User: The target is a DUF6916 domain-containing protein from Flavisolibacter.

Target sequence: MEVALQLLTASDFQSQVSKDFSIHFPNEVATAQLVKVVEMPPYANVERKPFSILLQTTQKDHYYQQAIYTIEQPALGSMQIFLVPVECNEAGMQYEAVFS

Starting minibinder: QLRIALEIALNAFRNKSAYFQEQSKQLEEELENAESEEEKKRIRQQLQALAEYFREWFEEYIEKFLQ

Predicted starting complex, target first:
Amino acid sequence: MEVALQLLTASDFQSQVSKDFSIHFPNEVATAQLVKVVEMPPYANVERKPFSILLQTTQKDHYYQQAIYTIEQPALGSMQIFLVPVECNEAGMQYEAVFS
Amino acid sequence: QLRIALEIALNAFRNKSAYFQEQSKQLEEELENAESEEEKKRIRQQLQALAEYFREWFEEYIEKFLQ
């Protein structure tokens, strides 16, 4: 079931930190862990604060360019999210998504 | 390996900088069109928060790179 991204909040993702997400890349379905949710500094009068999430994969020998990918998570459902590769660390490639 | 890491770092910085610049431009336009001092104060606080967010991101990013 596909989820409207406008309805998701930082709290929805905070509940899924350290949980697995499935990312549908062109040539593989990769498992990524949600490692961080970052909110903009507060302005209490905004309806939905912008935030970003960091997804950690184990991809070491390759990575995928920024694009919209289908991402699935049991608690959140199926999402179409623009991901940007942002870091290659010891665990693998890490991707960021911004919700604004 | 090193070349790939640099490409990713430059692209990440470019995307974050573009986001910061676009949001700042929109807020600066709102500030210029604001009619009350209360509204101007709110928008200036938003600009300050955005600048602090970018600075904190950049410092954390550089710190990781230096380790």

All structures and outcomes here come from computation, not from measured binding.

What does the binder edit K16R do? K16, in helix 1, forms a salt bridge with target E96.

Advisor: The variant is predicted to bind worse, so the starting design remains the current lead. No reliable bound structure emerges. Arginine keeps the charge, so its bulkier tip may be the problem, but there are no contacts to confirm that.

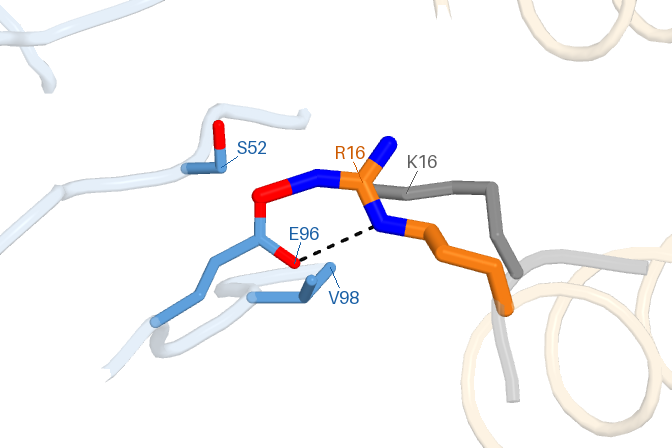
K16R beside target S52, E96 and V98, with the old side chain gray, the new one orange and target residues blue. Dashes in these pictures mark polar contacts in a single prediction; only those that persist from model to model count as bonds in the text.

User: What about A49M in helix 2? The alanine rests against target P41.

Advisor: Predicted binding is about the same, and the edit is dropped. Methionine also lies on target P41, its extra length finding no new partner.

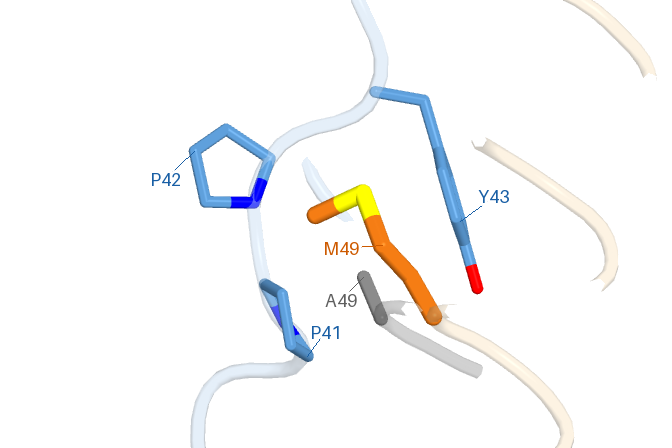
A49M with target P41, P42 and Y43.

User: Q45, also in helix 2, has no lasting contact with the target. How does Q45K fare?

Advisor: The prediction hardly moves, so the current lead stands. Lysine makes no lasting contact either, which probably leaves its charge little to act on.

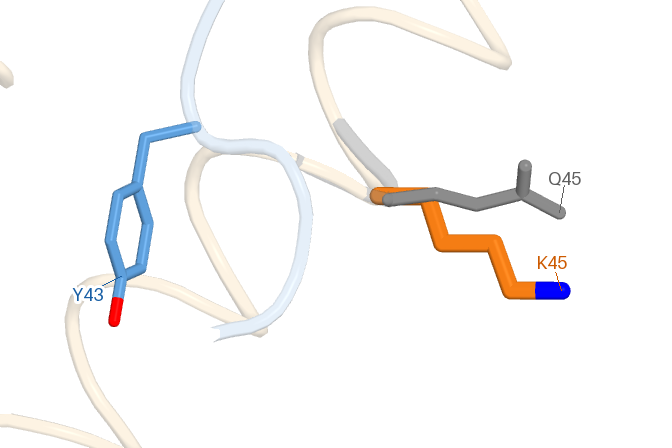
Q45K with target Y43.

User: And Y61R? This helix 2 tyrosine hydrogen-bonds to the backbone of target V86.

Advisor: This variant is predicted to bind better and becomes the current lead. Arginine forms a salt bridge with target E87. A long, positive side chain likely suits this acidic spot on the strand better than a neutral ring.

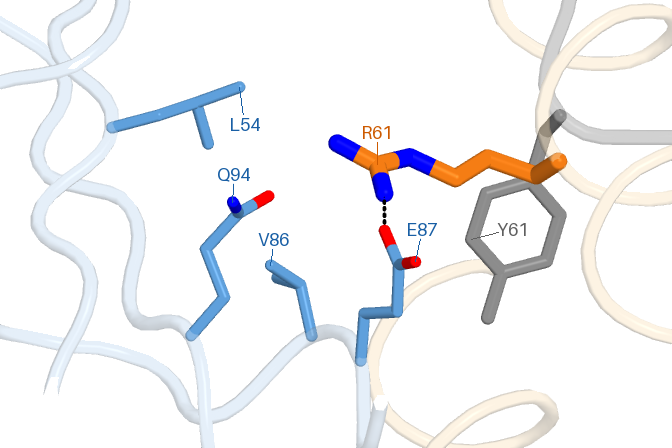
Y61R with target L54, V86, E87 and Q94.

User: How about K16R/L50W/E60K? K16 pairs with target E96, while in helix 2, L50 grazes target P41 and E60 grazes target K36.

Advisor: Together they are predicted to bind worse, and none is kept. R16 holds the salt bridge, and W50 covers target M40, P41 and P50 and hydrogen-bonds to the P42 backbone. K60 has no stable partner. Binder E7 gains a hydrogen bond to target Y63, but binder N11 and Q46 lose theirs to target Q66 and P42. K16R may contribute to the decline, as may repulsion between K60 and target K36.

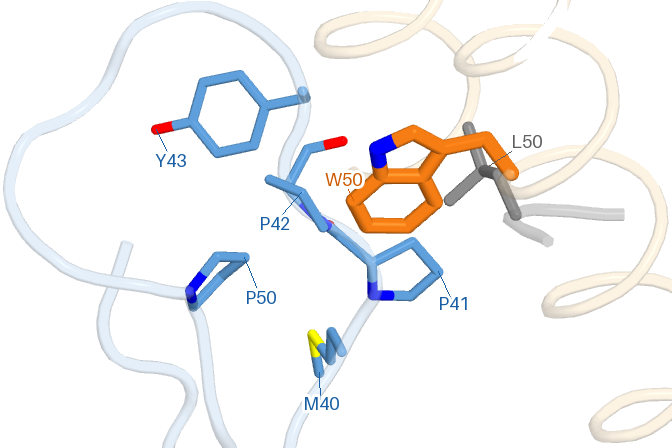
L50W with target M40, P41, P42, Y43 and P50.

User: What if L50W alone replaces the leucine that brushes target P41?

Advisor: It is predicted to bind about as well as the current lead, which stays. Tryptophan lies against target M40, P41 and Y43 and hydrogen-bonds to the P41 backbone, yet these contacts bring no clear gain. The previous decline therefore probably involves the other edits.

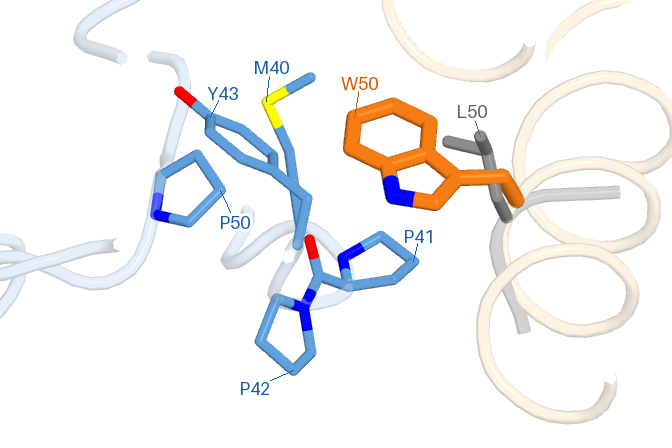
L50W with target M40, P41, P42, Y43 and P50.

User: What happens with K16R/Y19F/R42E? K16 bridges to target E96, Y19 in helix 1 sits on target M40, and R42 in helix 2 skims target A44 and N45.

Advisor: Worse binding is predicted, so the set is discarded. R16 still reaches target E96, and F19 shifts to target V98 and S100. E42 makes no lasting contact, and binder Q46 loses its hydrogen bond to the target P42 backbone. K16R is again a suspect, though these edits cannot be separated here.

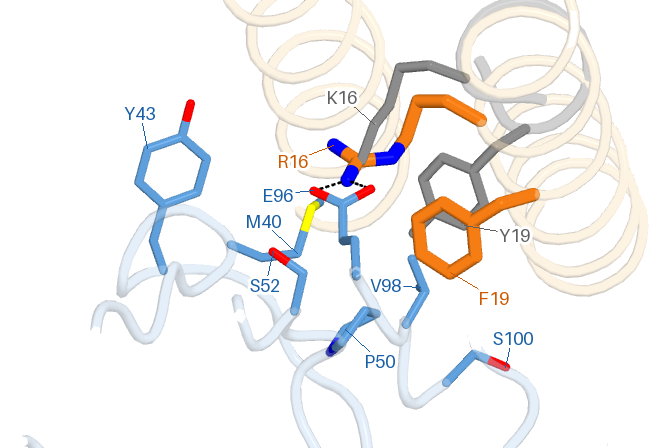
Y19F and K16R with target M40, Y43, P50, S52, E96, V98 and S100.

User: Does I62V change anything? This helix 2 isoleucine has no regular target contact.

Advisor: Predicted binding is essentially unchanged, and I62 stays. Valine also remains off the target, so losing a methyl group seems to matter little.

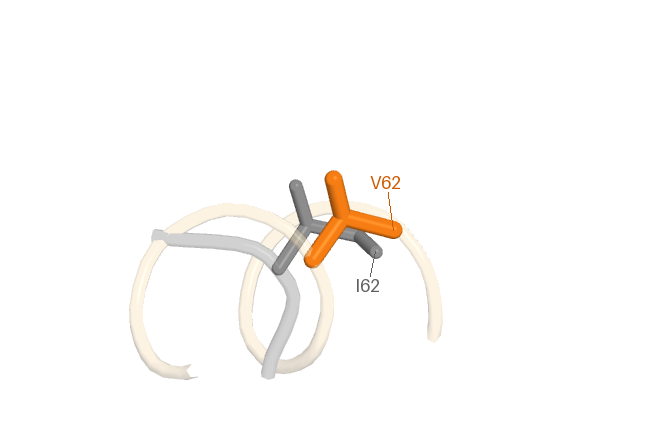
I62V, with no target residue near enough to draw.

User: What of N15D/K16Y/A49L? N15, in helix 1, hydrogen-bonds to target Q66 and touches target V84. K16 pairs with target E96, and A49 meets target P41.

Advisor: The variant is predicted to bind far worse and is set aside, with no dependable bound arrangement. Tyrosine cannot form the salt bridge, and aspartate would put a charge beside nonpolar target V84. Either could hurt, but neither is isolated.

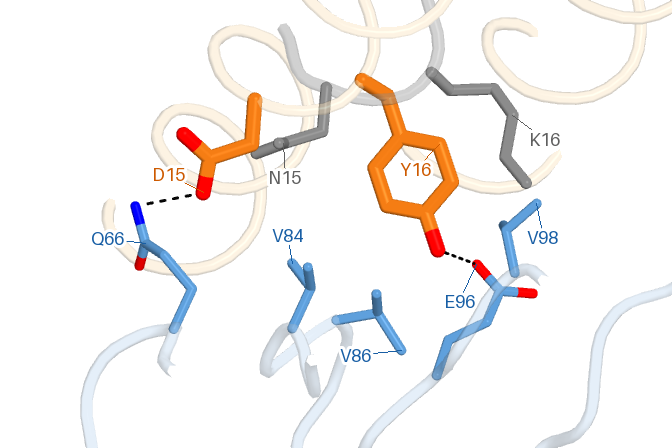
K16Y and N15D with target Q66, V84, V86, E96 and V98.

User: And I4V/N15F/L27F, all in helix 1? I4 touches target Y63, N15 target Q66 and V84, and L27 target Y43.

Advisor: The current lead holds, as this combination is predicted to bind worse. V4 and F27 keep the same partners, while F15 lies on target F82 and V84 without the hydrogen bond. The rings may be too bulky, or valine too short; the contacts do not settle it.

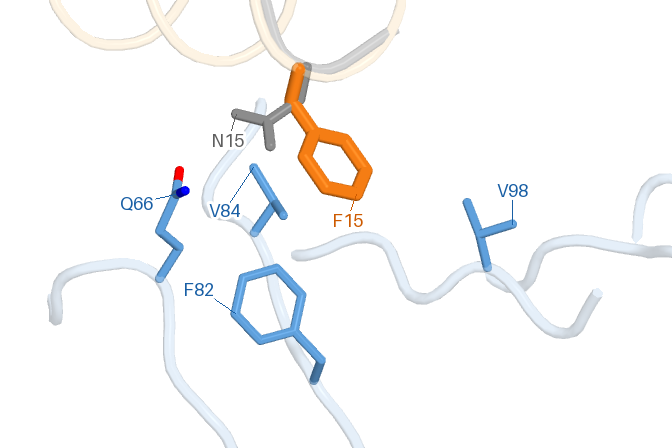
N15F with target Q66, F82, V84 and V98.

User: Q46 in helix 2 hydrogen-bonds to the backbone of target P42. What does Q46L do?

Advisor: It makes no real difference to predicted binding and is not adopted. Leucine rests against target P42, perhaps making up for the lost bond with nonpolar contact.

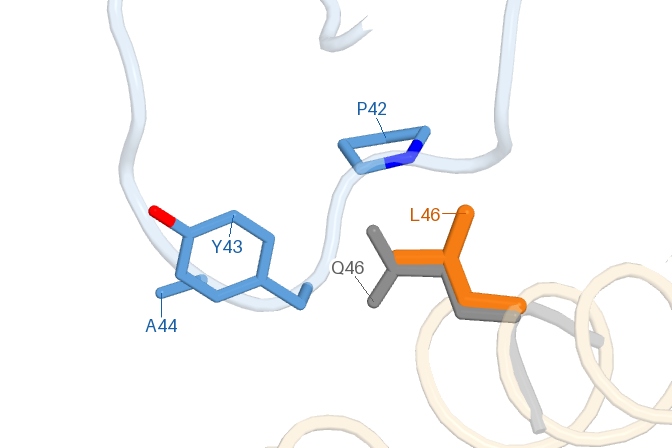
Q46L with target P42, Y43 and A44.

User: How does Y19H compare, where the tyrosine leans on target M40?

Advisor: The two are predicted to bind similarly, so Y19 remains. Histidine keeps the contact, suggesting a smaller ring suffices. Elsewhere, binder Y53 gains contact with target V38 and binder W57 hydrogen-bonds to target E96, while binder N15 leaves target V84.

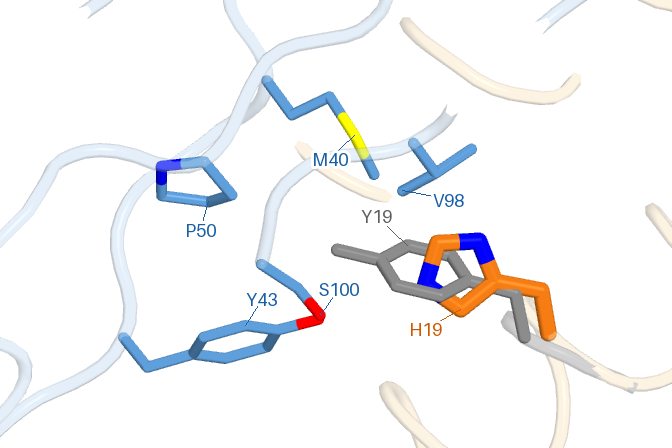
Y19H with target M40, Y43, P50, V98 and S100.

User: What about N15V/K25R/L50W? N15 contacts target Q66 and V84, K25 in helix 1 has no stable target partner, and L50 grazes target P41.

Advisor: Better binding is predicted, and all three edits enter the current lead. V15 sits against target V84 without the hydrogen bond, and R25 stays off the target. W50 covers target M40 and P41 and bonds to the P41 backbone. Since L50W alone is neutral, a snug valine-to-valine fit is a plausible cause, but the edits may act together.

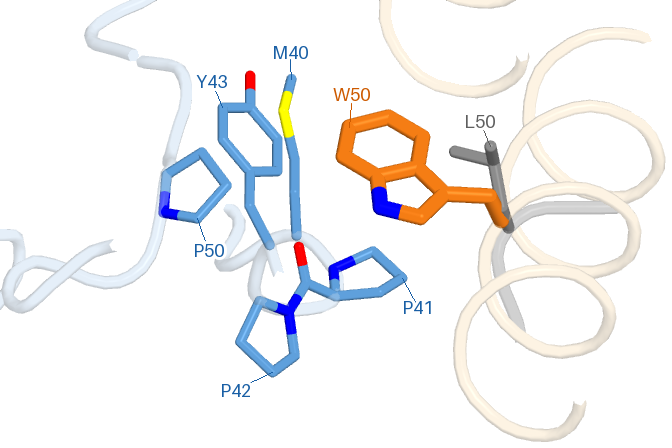
L50W with target M40, P41, P42, Y43 and P50.

User: Q23 in helix 1 both touches and hydrogen-bonds to target Y43. How does Q23V fare?

Advisor: It is predicted to bind far better, making it the current lead. Valine gives up the hydrogen bond but still presses against target Y43. A compact, nonpolar side chain probably seats this loop's ring better than flexible glutamine, whose amide must shed water to bind.

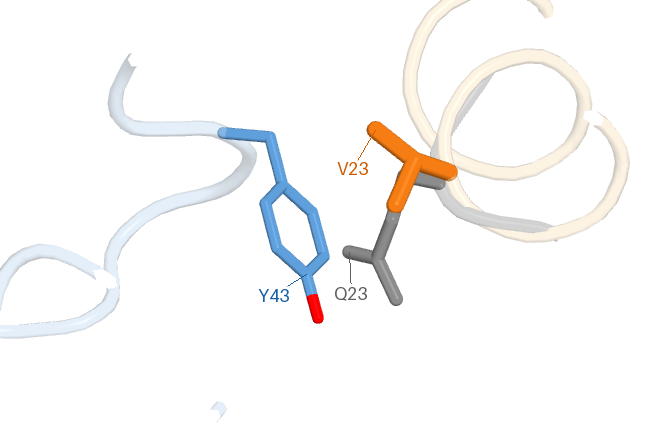
Q23V with target Y43.

User: And Y19F/A49E/Y53L? Y19 now lies on target M40 and V98, A49 on target P41, and Y53 in helix 2 on target M40 and P41.

Advisor: This set is predicted to bind worse and is not carried forward. F19 keeps its partners and adds target S100, but E49 only brushes target P41 and L53 retains just target M40. Uncovering the proline, or placing a charge beside it, could explain the decline.

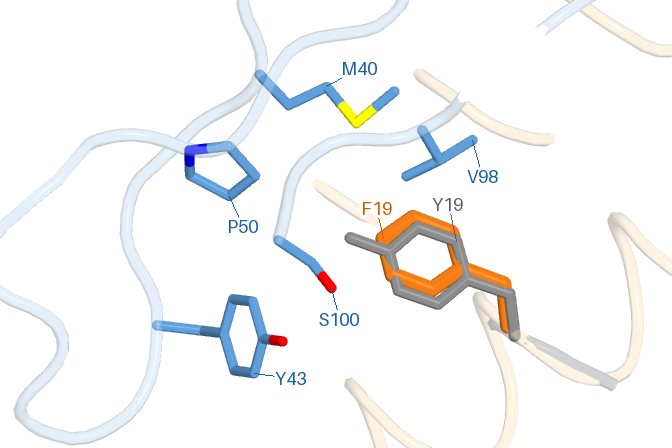
Y19F with target M40, Y43, P50, V98 and S100.

User: What does Y19F do by itself, replacing the tyrosine on target M40 and V98?

Advisor: Predicted binding stays level, and the current lead is retained. Phenylalanine contacts target M40, V98 and S100, so the hydroxyl appears dispensable. That points to A49E, Y53L or both in the previous variant.

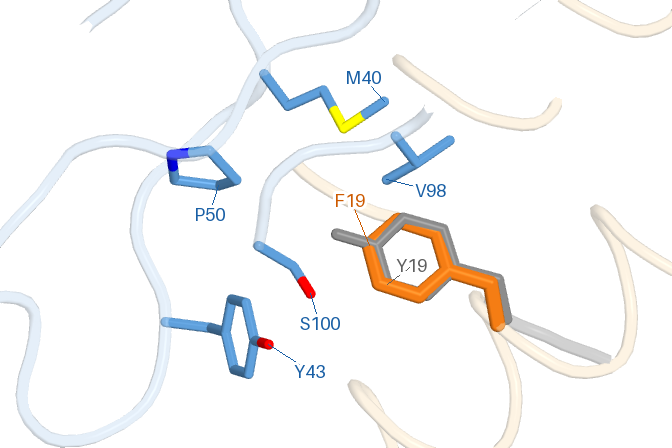
Y19F with target M40, Y43, P50, V98 and S100.

User: Which design comes out best, and what does this target want?

Advisor: The best carries N15V/Q23V/K25R/L50W/Y61R. It has a confidently modelled interface and is predicted to bind far better than the start.

Final sequence: QLRIALEIALNAFRVKSAYFQEVSRQLEEELENAESEEEKKRIRQQLQAWAEYFREWFEERIEKFLQ

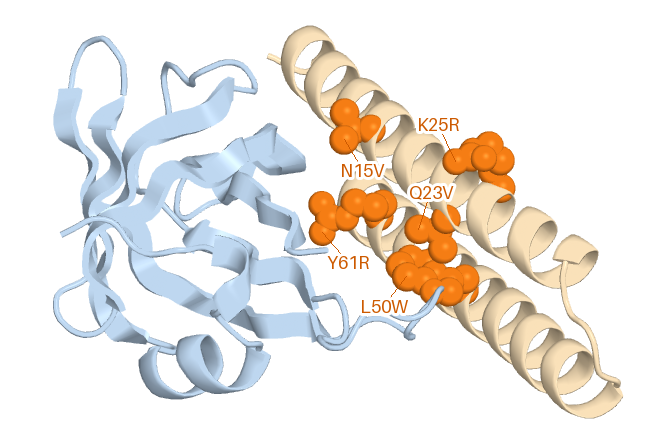
The whole final complex, target pale blue and binder pale orange, with side chains that differ from the start as orange spheres.

The predictions favor nonpolar cover for the target loop from M40 to A44. Binder V23 and L27 meet target Y43, with small, nonpolar valine at 23 giving the largest single-edit gain. Binder A49, W50 and Y53 cover target P41, although tryptophan alone brings no benefit. At binder position 19, near target M40, tyrosine, phenylalanine and histidine all serve.

Along the target strands, binder I8 and A12 lie on target V86, binder V15 meets target V84, and binder N11 hydrogen-bonds to nearby target Q66. The predictions also favor matched charges: binder K16 with target E96, binder R61 and K64 with target E87, and binder E60 with target K36.

They argue against replacing binder K16, even with arginine. Aspartate or phenylalanine at binder position 15, lysine at 60, and glutamate at 49 with leucine at 53 also merit caution, though these appear only in combined edits.